# Tuning a minibinder against a Streptomyces GntR protein

The target is a GntR C-terminal domain-containing protein from Streptomyces: MDDRHNPTSIALQILLAVEGMAKEWESDGKTDDAAMVREKAPQFAADLSRIIAADPDTALPMLQDHLSSMLANIRSTP

The starting design is a 74-residue minibinder: SSISPSLRRELEELYEFFRRQAEEQEGEAAESAEFMAEIVERALESGSERRARIAASIARAGYDFVRFLIERRR

The site is largely helical. The target offers a hydrophobic surface that includes Met21, Val37, Phe44, Leu48, Ile51, Met62 and Met70, bordered by charged residues such as Glu24, Asp33, Lys40 and Asp47. The binder covers it with its second and third helices.

All structures and effects on binding described here are computed, not measured. Each trial alters the baseline, meaning the best design so far, and is judged against it.

## Trial 1: A55S

Binder Ala55, in helix 3, only grazes target Met21. With A55S in place, the binder is predicted to bind much more loosely. The variant has no reliable pose, and so slight a contact does not explain the loss. The starting design remains the baseline.

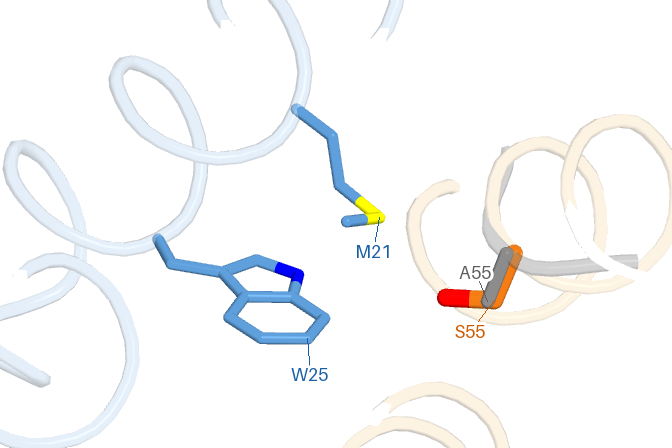
A55S is overlaid on the baseline pose, with the old side chain gray, the new one orange, and target Met21 and Trp25 blue. The close-ups each come from a single predicted structure, whose polar contacts are dashed; the discussion ignores those that don't recur across predictions.

## Trial 2: E38R/F68Y

Binder Glu38, in helix 2, touches target Met36 and forms a salt bridge with Lys40. Binder Phe68, in helix 3, lies against target Ile51, Asp55, Thr58, Ala59 and Met62.

The predicted effect of E38R/F68Y is strongly detrimental, and the pair is dropped. No dependable pose emerges. Arginine may repel target Lys40, or the tyrosine hydroxyl may suit its mostly nonpolar surroundings poorly.

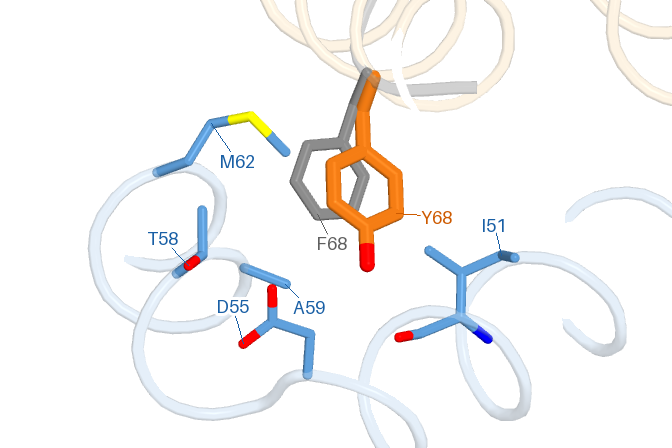
F68Y is overlaid on the baseline pose among target Ile51, Asp55, Thr58, Ala59 and Met62.

## Trial 3: A61S

Binder Ala61, midway along helix 3, rests on target His66 and Met70. Judged against the baseline, A61S brings a large reduction in predicted binding and is discarded. The variant cannot be placed with confidence. Burying a hydroxyl here may cost hydrogen bonds to water that the target does not replace.

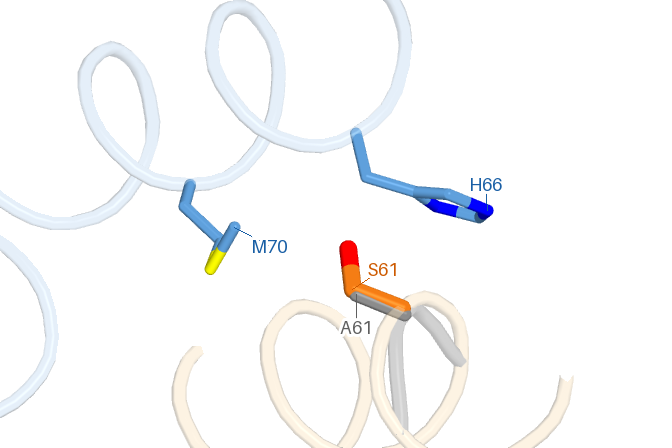
A61S is overlaid on the baseline pose beside target His66 and Met70.

## Trial 4: R53H/F65A

In helix 3, binder Arg53 hydrogen-bonds to target Asn73, while binder Phe65 nestles against target Phe44, Leu48 and Ile51. Should R53H/F65A be made, recognition of the target is expected to deteriorate, so the baseline stands.

The new pose is uncertain. Removing the ring probably leaves a hydrophobic gap, although losing the arginine could also contribute.

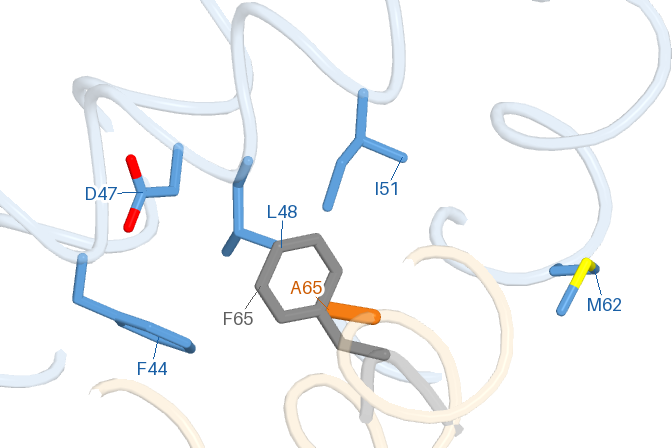
F65A is shown with target Phe44, Leu48 and Ile51.

## Trial 5: R42Y/R60N

Binder Arg42, in helix 2, lies against target Trp25 and Met36 and forms a salt bridge with Asp33. Binder Arg60, in helix 3, just brushes target His66.

Once R42Y/R60N is introduced, modelled binding is much looser, and neither change is kept. No trustworthy pose results. Tyrosine cannot form the salt bridge, a plausible cause that this pair does not isolate.

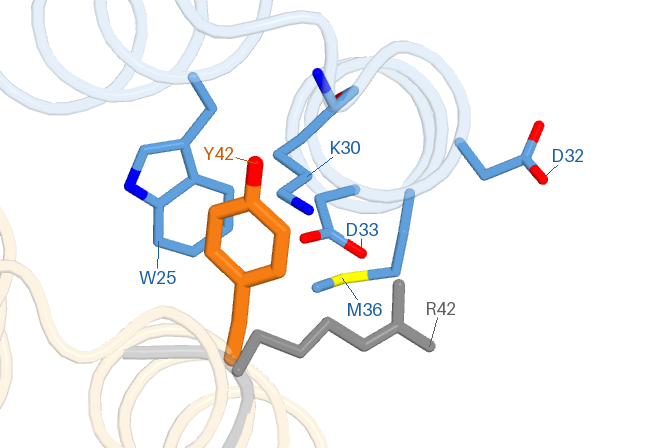
R42Y is overlaid on the baseline pose near target Trp25, Asp33 and Met36.

## Trial 6: E38F/A55S

Binder Glu38 pairs with target Lys40 and touches Met36, while binder Ala55 skims target Met21. The computed effect of E38F/A55S is favorable, and both changes enter the baseline.

Phe38 gives up the salt bridge and spreads over target Trp25, Asp33, Met36 and Val37, while Ser55 still hardly reaches Met21. Elsewhere, binder Arg60 settles against target His66, and binder Ile54 leaves Met21. Since A55S alone fares badly, the gain probably comes from the ring covering nonpolar surface.

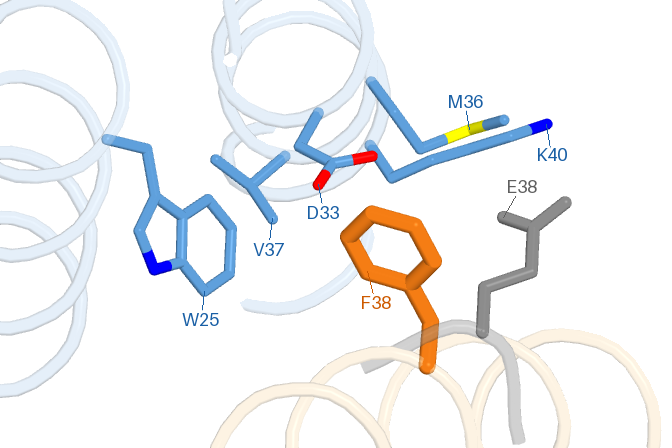
E38F is shown with target Trp25, Asp33, Met36, Val37 and Lys40.

## Trial 7: F38D/F65W

Binder Phe38 covers target Trp25, Asp33, Met36 and Val37, and binder Phe65 meets target Phe44, Asp47, Leu48 and Ile51. Relative to the baseline, F38D/F65W sharply reduces predicted binding and is set aside.

Without a reliable pose, the cause stays open. Aspartate would bring negative charge near target Asp33, and tryptophan may be too large for the space at position 65.

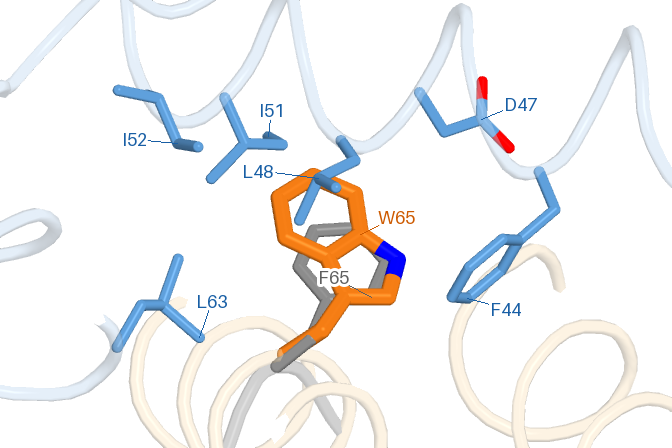
F65W is overlaid on the baseline pose among target Phe44, Asp47, Leu48 and Ile51.

## Trial 8: R50S

Binder Arg50, early in helix 3, now touches target Thr77. Should R50S be made, recognition is expected to continue essentially unaltered, and the baseline keeps arginine.

Ser50 makes no lasting contact, while binder Ser57 picks up target Asn73. The arginine's contact near the target's chain end appears dispensable.

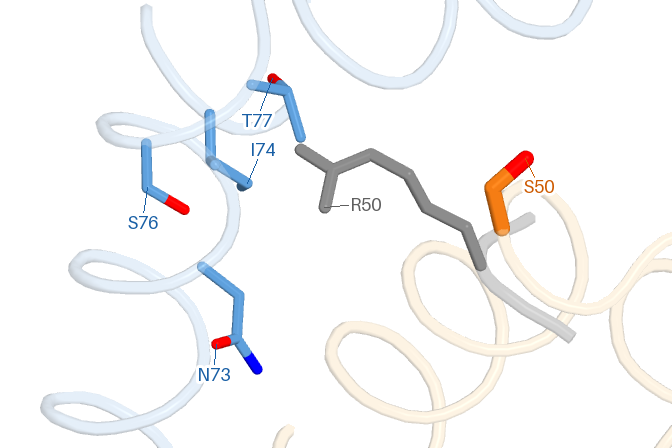
R50S is shown near target Asn73, Ile74, Ser76 and Thr77.

## Trial 9: S32V/R42E

In helix 2, binder Ser32 touches target Phe44, and binder Arg42 lies on target Trp25 while pairing with Asp33. With S32V/R42E, the binder is predicted to hold the target far more loosely, so the pair is rejected.

No convincing pose forms. Glutamate probably turns attraction to Asp33 into repulsion, though valine might also crowd Phe44.

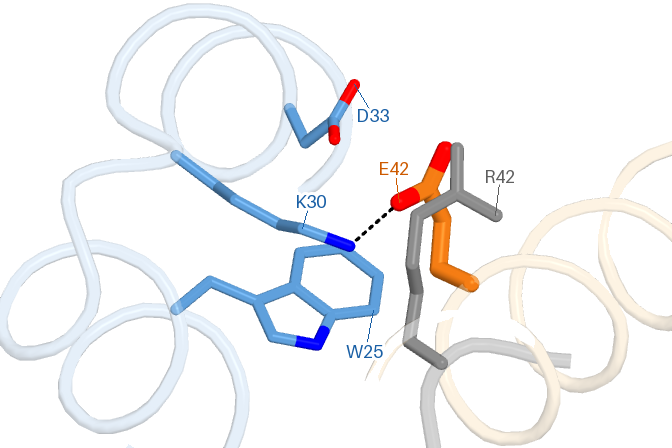
R42E is shown with target Trp25, Lys30 and Asp33.

## Trial 10: R51K

Binder Arg51, in helix 3, touches target Glu24 and forms a salt bridge with Asp28. The predicted effect of R51K is favorable, and it joins the baseline.

Lys51 keeps the bridge but lets go of Glu24. Binder Ile58 gains target Val18, binder Arg72 reaches target Ile51, and binder Glu28 stops pressing on the like-charged target Asp47. The slimmer cation may let the helices settle better, though the local contacts alone do not explain the gain.

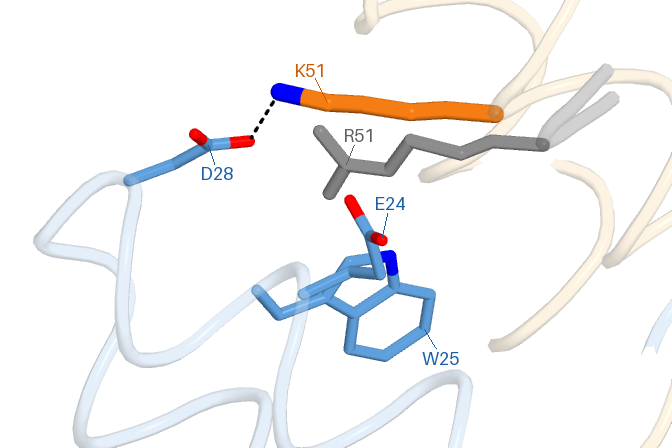
R51K is shown with target Glu24, Trp25 and Asp28.

## Trial 11: F38E

Binder Phe38, now against target Asp33, Met36 and Val37, reverts to glutamate. Judged against the baseline, the effect of F38E is a reduction in computed binding, so phenylalanine stays.

Glu38 touches target Met36 and restores the Lys40 salt bridge, but leaves Asp33 and Val37. In this design, covering that patch seems worth more than the charge pair.

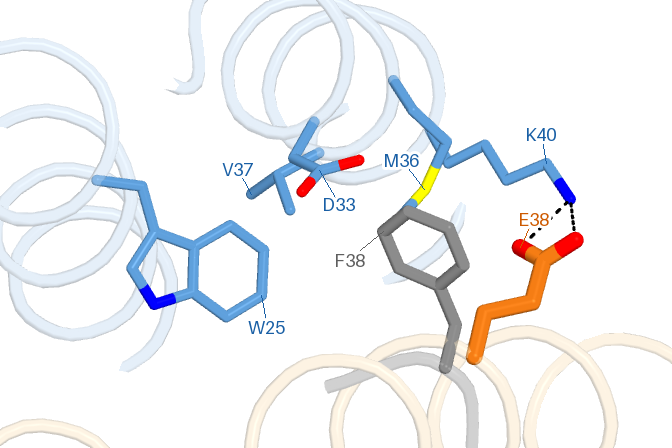
F38E is shown with target Asp33, Met36, Val37 and Lys40.

## Trial 12: A61V

In the current baseline, binder Ala61 makes only glancing contact with target Leu63, His66 and Leu67. Should A61V be made, recognition is predicted to improve greatly, and the change is carried forward.

Val61 sits against target His66, Leu67 and Met70, and binder Arg60 gains a backbone hydrogen bond with His66. Valine's branched, nonpolar side chain probably fills space that alanine leaves empty. Together with A61S, this suggests that added bulk here needs to be hydrophobic.

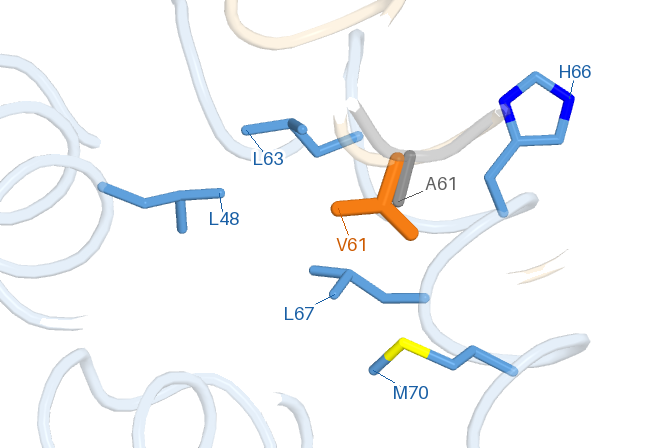
A61V is shown among target Leu48, Leu63, His66, Leu67 and Met70.

## Trial 13: F38E

Binder Phe38 still contacts target Asp33, Met36 and Val37, and the reversion now comes with Val61 present. Once F38E is made, the binder is predicted to bind about as before, and the baseline retains Phe38.

Glu38 again touches target Met36 and pairs with Lys40, so its own contacts do not explain the different outcome. Better packing around Val61 may make the ring less necessary: a change's value can depend on the rest of the design.

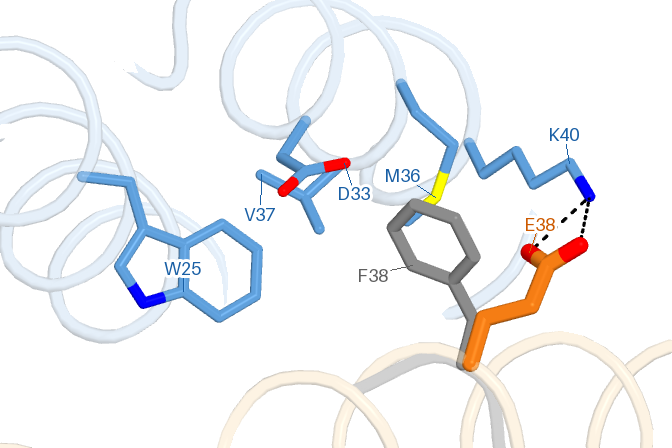
F38E is shown beside target Trp25, Asp33, Met36, Val37 and Lys40.

## Trial 14: F35K/F38E

Binder Phe35, in helix 2, lies across target Val37, Lys40, Ala41 and Phe44, and binder Phe38 covers the neighboring Asp33, Met36 and Val37. The modelled effect of F35K/F38E is severely detrimental, and the baseline holds.

The binder takes a different pose, with Lys35 against target His66 and Glu38 lacking a stable partner. Because F38E alone is neutral, the likely cause is lysine replacing a ring on a largely hydrophobic patch beside target Lys40.

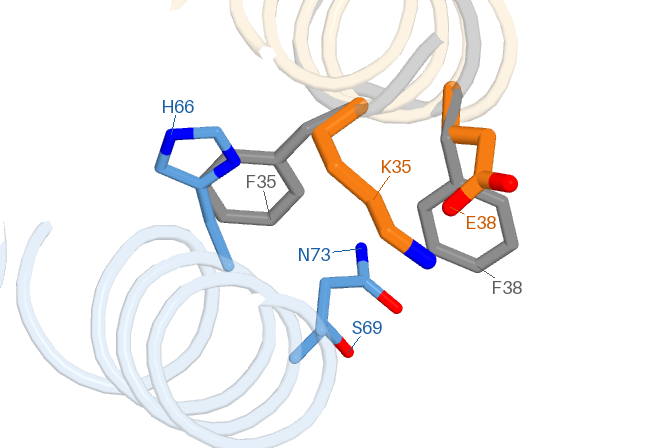
F35K/F38E is shown near target His66, Ser69 and Asn73, with the old binder overlaid on the new pose.

## Trial 15: F35V/R72F

Binder Phe35 spans target Val37, Lys40, Ala41 and Phe44, whereas binder Arg72, at the end of helix 3, has no persistent contact. Compared with the baseline, F35V/R72F reduces predicted binding and is not kept.

Val35 reaches only Lys40, and binder Ser32 and Leu69 lose target Phe44 and Ile51, respectively. Phe72 finds target Thr58 and Met62. That added contact probably cannot make up for the missing ring at 35, although neither change is tested alone.

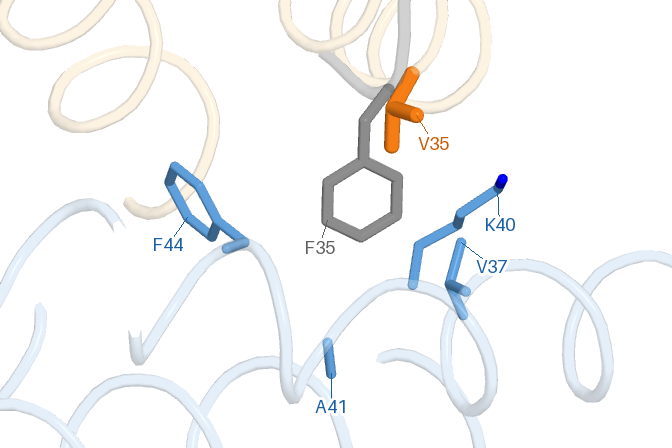
F35V is shown with target Val37, Lys40, Ala41 and Phe44.

## Trial 16: F38E/R42E

Binder Phe38 rests on target Asp33, Met36 and Val37, while binder Arg42 touches target Trp25 and bridges to Asp33. Should F38E/R42E be made, recognition is expected to deteriorate steeply, so both changes are dropped.

The variant has no well-defined pose. With F38E neutral alone, the loss points to R42E, at least in this pairing, probably because it sets an acid against Asp33.

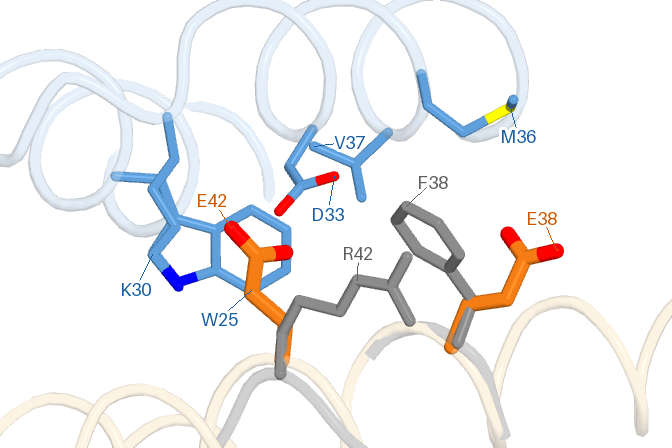
F38E/R42E is overlaid on the baseline pose near target Trp25, Asp33, Met36 and Val37.

## Trial 17: E45D

Binder Glu45, in helix 2, has no regular partner on the target. With E45D in place, the binder is predicted to bind much as before, and the baseline is unchanged. Asp45 likewise stays free of the target, which probably explains why shortening the side chain matters little.

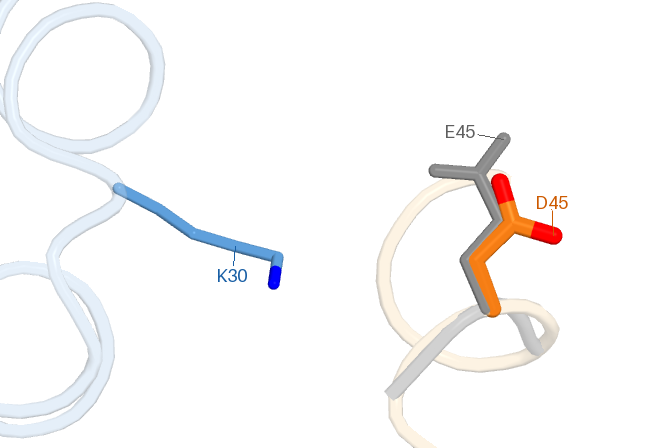
E45D is shown with target Lys30.

## Trial 18: F38H

Binder Phe38 lies over target Asp33, Met36 and Val37. The computed effect of F38H is detrimental, and phenylalanine is retained. His38 keeps only Met36. The smaller, more polar ring seems to offer neither phenylalanine's coverage nor glutamate's salt bridge to target Lys40.

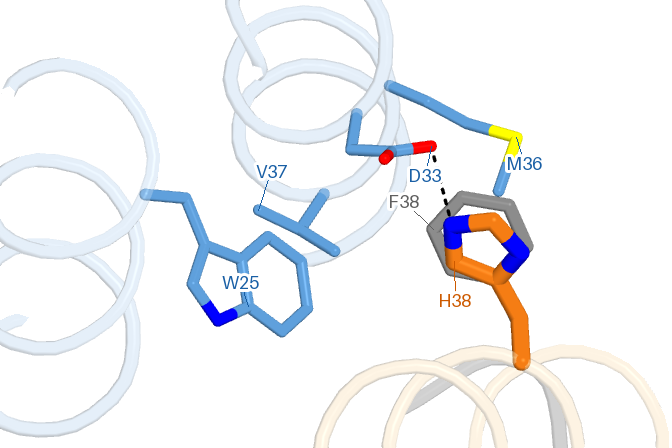
F38H is shown with target Trp25, Asp33, Met36 and Val37.

## Trial 19: S55T

Binder Ser55 lightly brushes target Met21 and Trp25. Judged against the baseline, S55T lowers predicted binding and is left out. Thr55 makes fuller contact with Met21, so more contact need not help. Its branch may fit awkwardly here, but the contacts do not settle the cause.

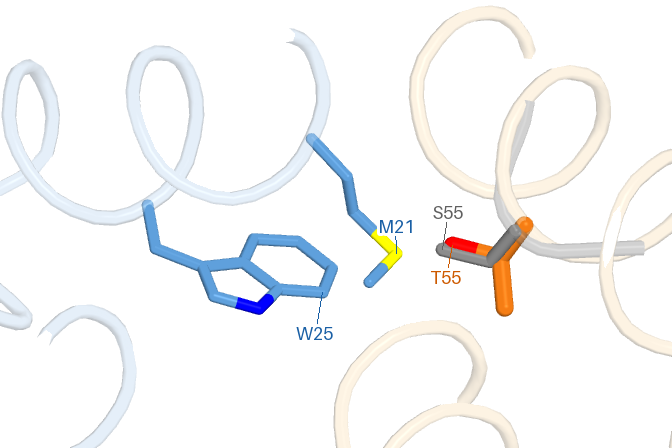
S55T is shown beside target Met21 and Trp25.

## What this target wants from a binder

The best design carries E38F/R51K/A55S/A61V and is predicted to bind far better than the start, with a confidently modelled interface: SSISPSLRRELEELYEFFRRQAEEQEGEAAESAEFMAFIVERALESGSERKARISASIARVGYDFVRFLIERRR

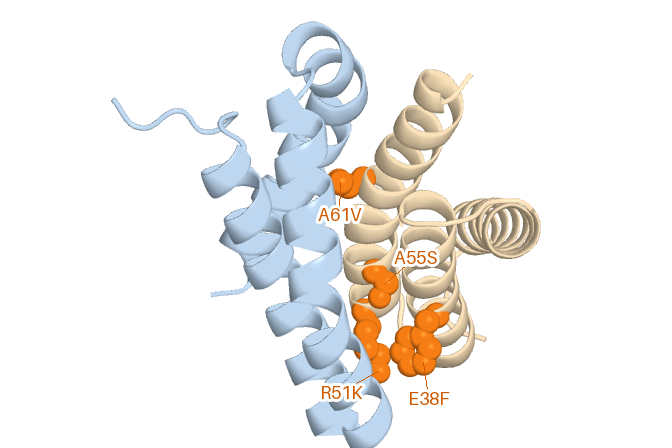
The whole final complex shows the target in pale blue and the binder in pale orange, with side chains that differ from the start as orange spheres.

The predictions favor a hydrophobic face across both contacting helices. The largest single gain comes from valine at binder position 61, against target His66, Leu67 and Met70. Phenylalanine at 38 suits target Met36 and Val37, although glutamate does about as well once Val61 is present. Binder Phe35, Phe65 and Phe68 cover the target surface from Val37 past Phe44 and Ile51 to Met62. They appear worth keeping, though each is changed only alongside another position.

At the rim, the predictions favor positive side chains facing the target's acids: binder Arg42 at Asp33 and binder Lys51 at Asp28. Binder positions 45 and 50 tolerate the changes tried, and Ser55 is carried along without evidence of a benefit of its own.

The predictions argue against serine at binder position 61, histidine at 38 and threonine at 55. On the evidence of paired changes, they also disfavor an acid at 42 and a small or charged side chain at 35.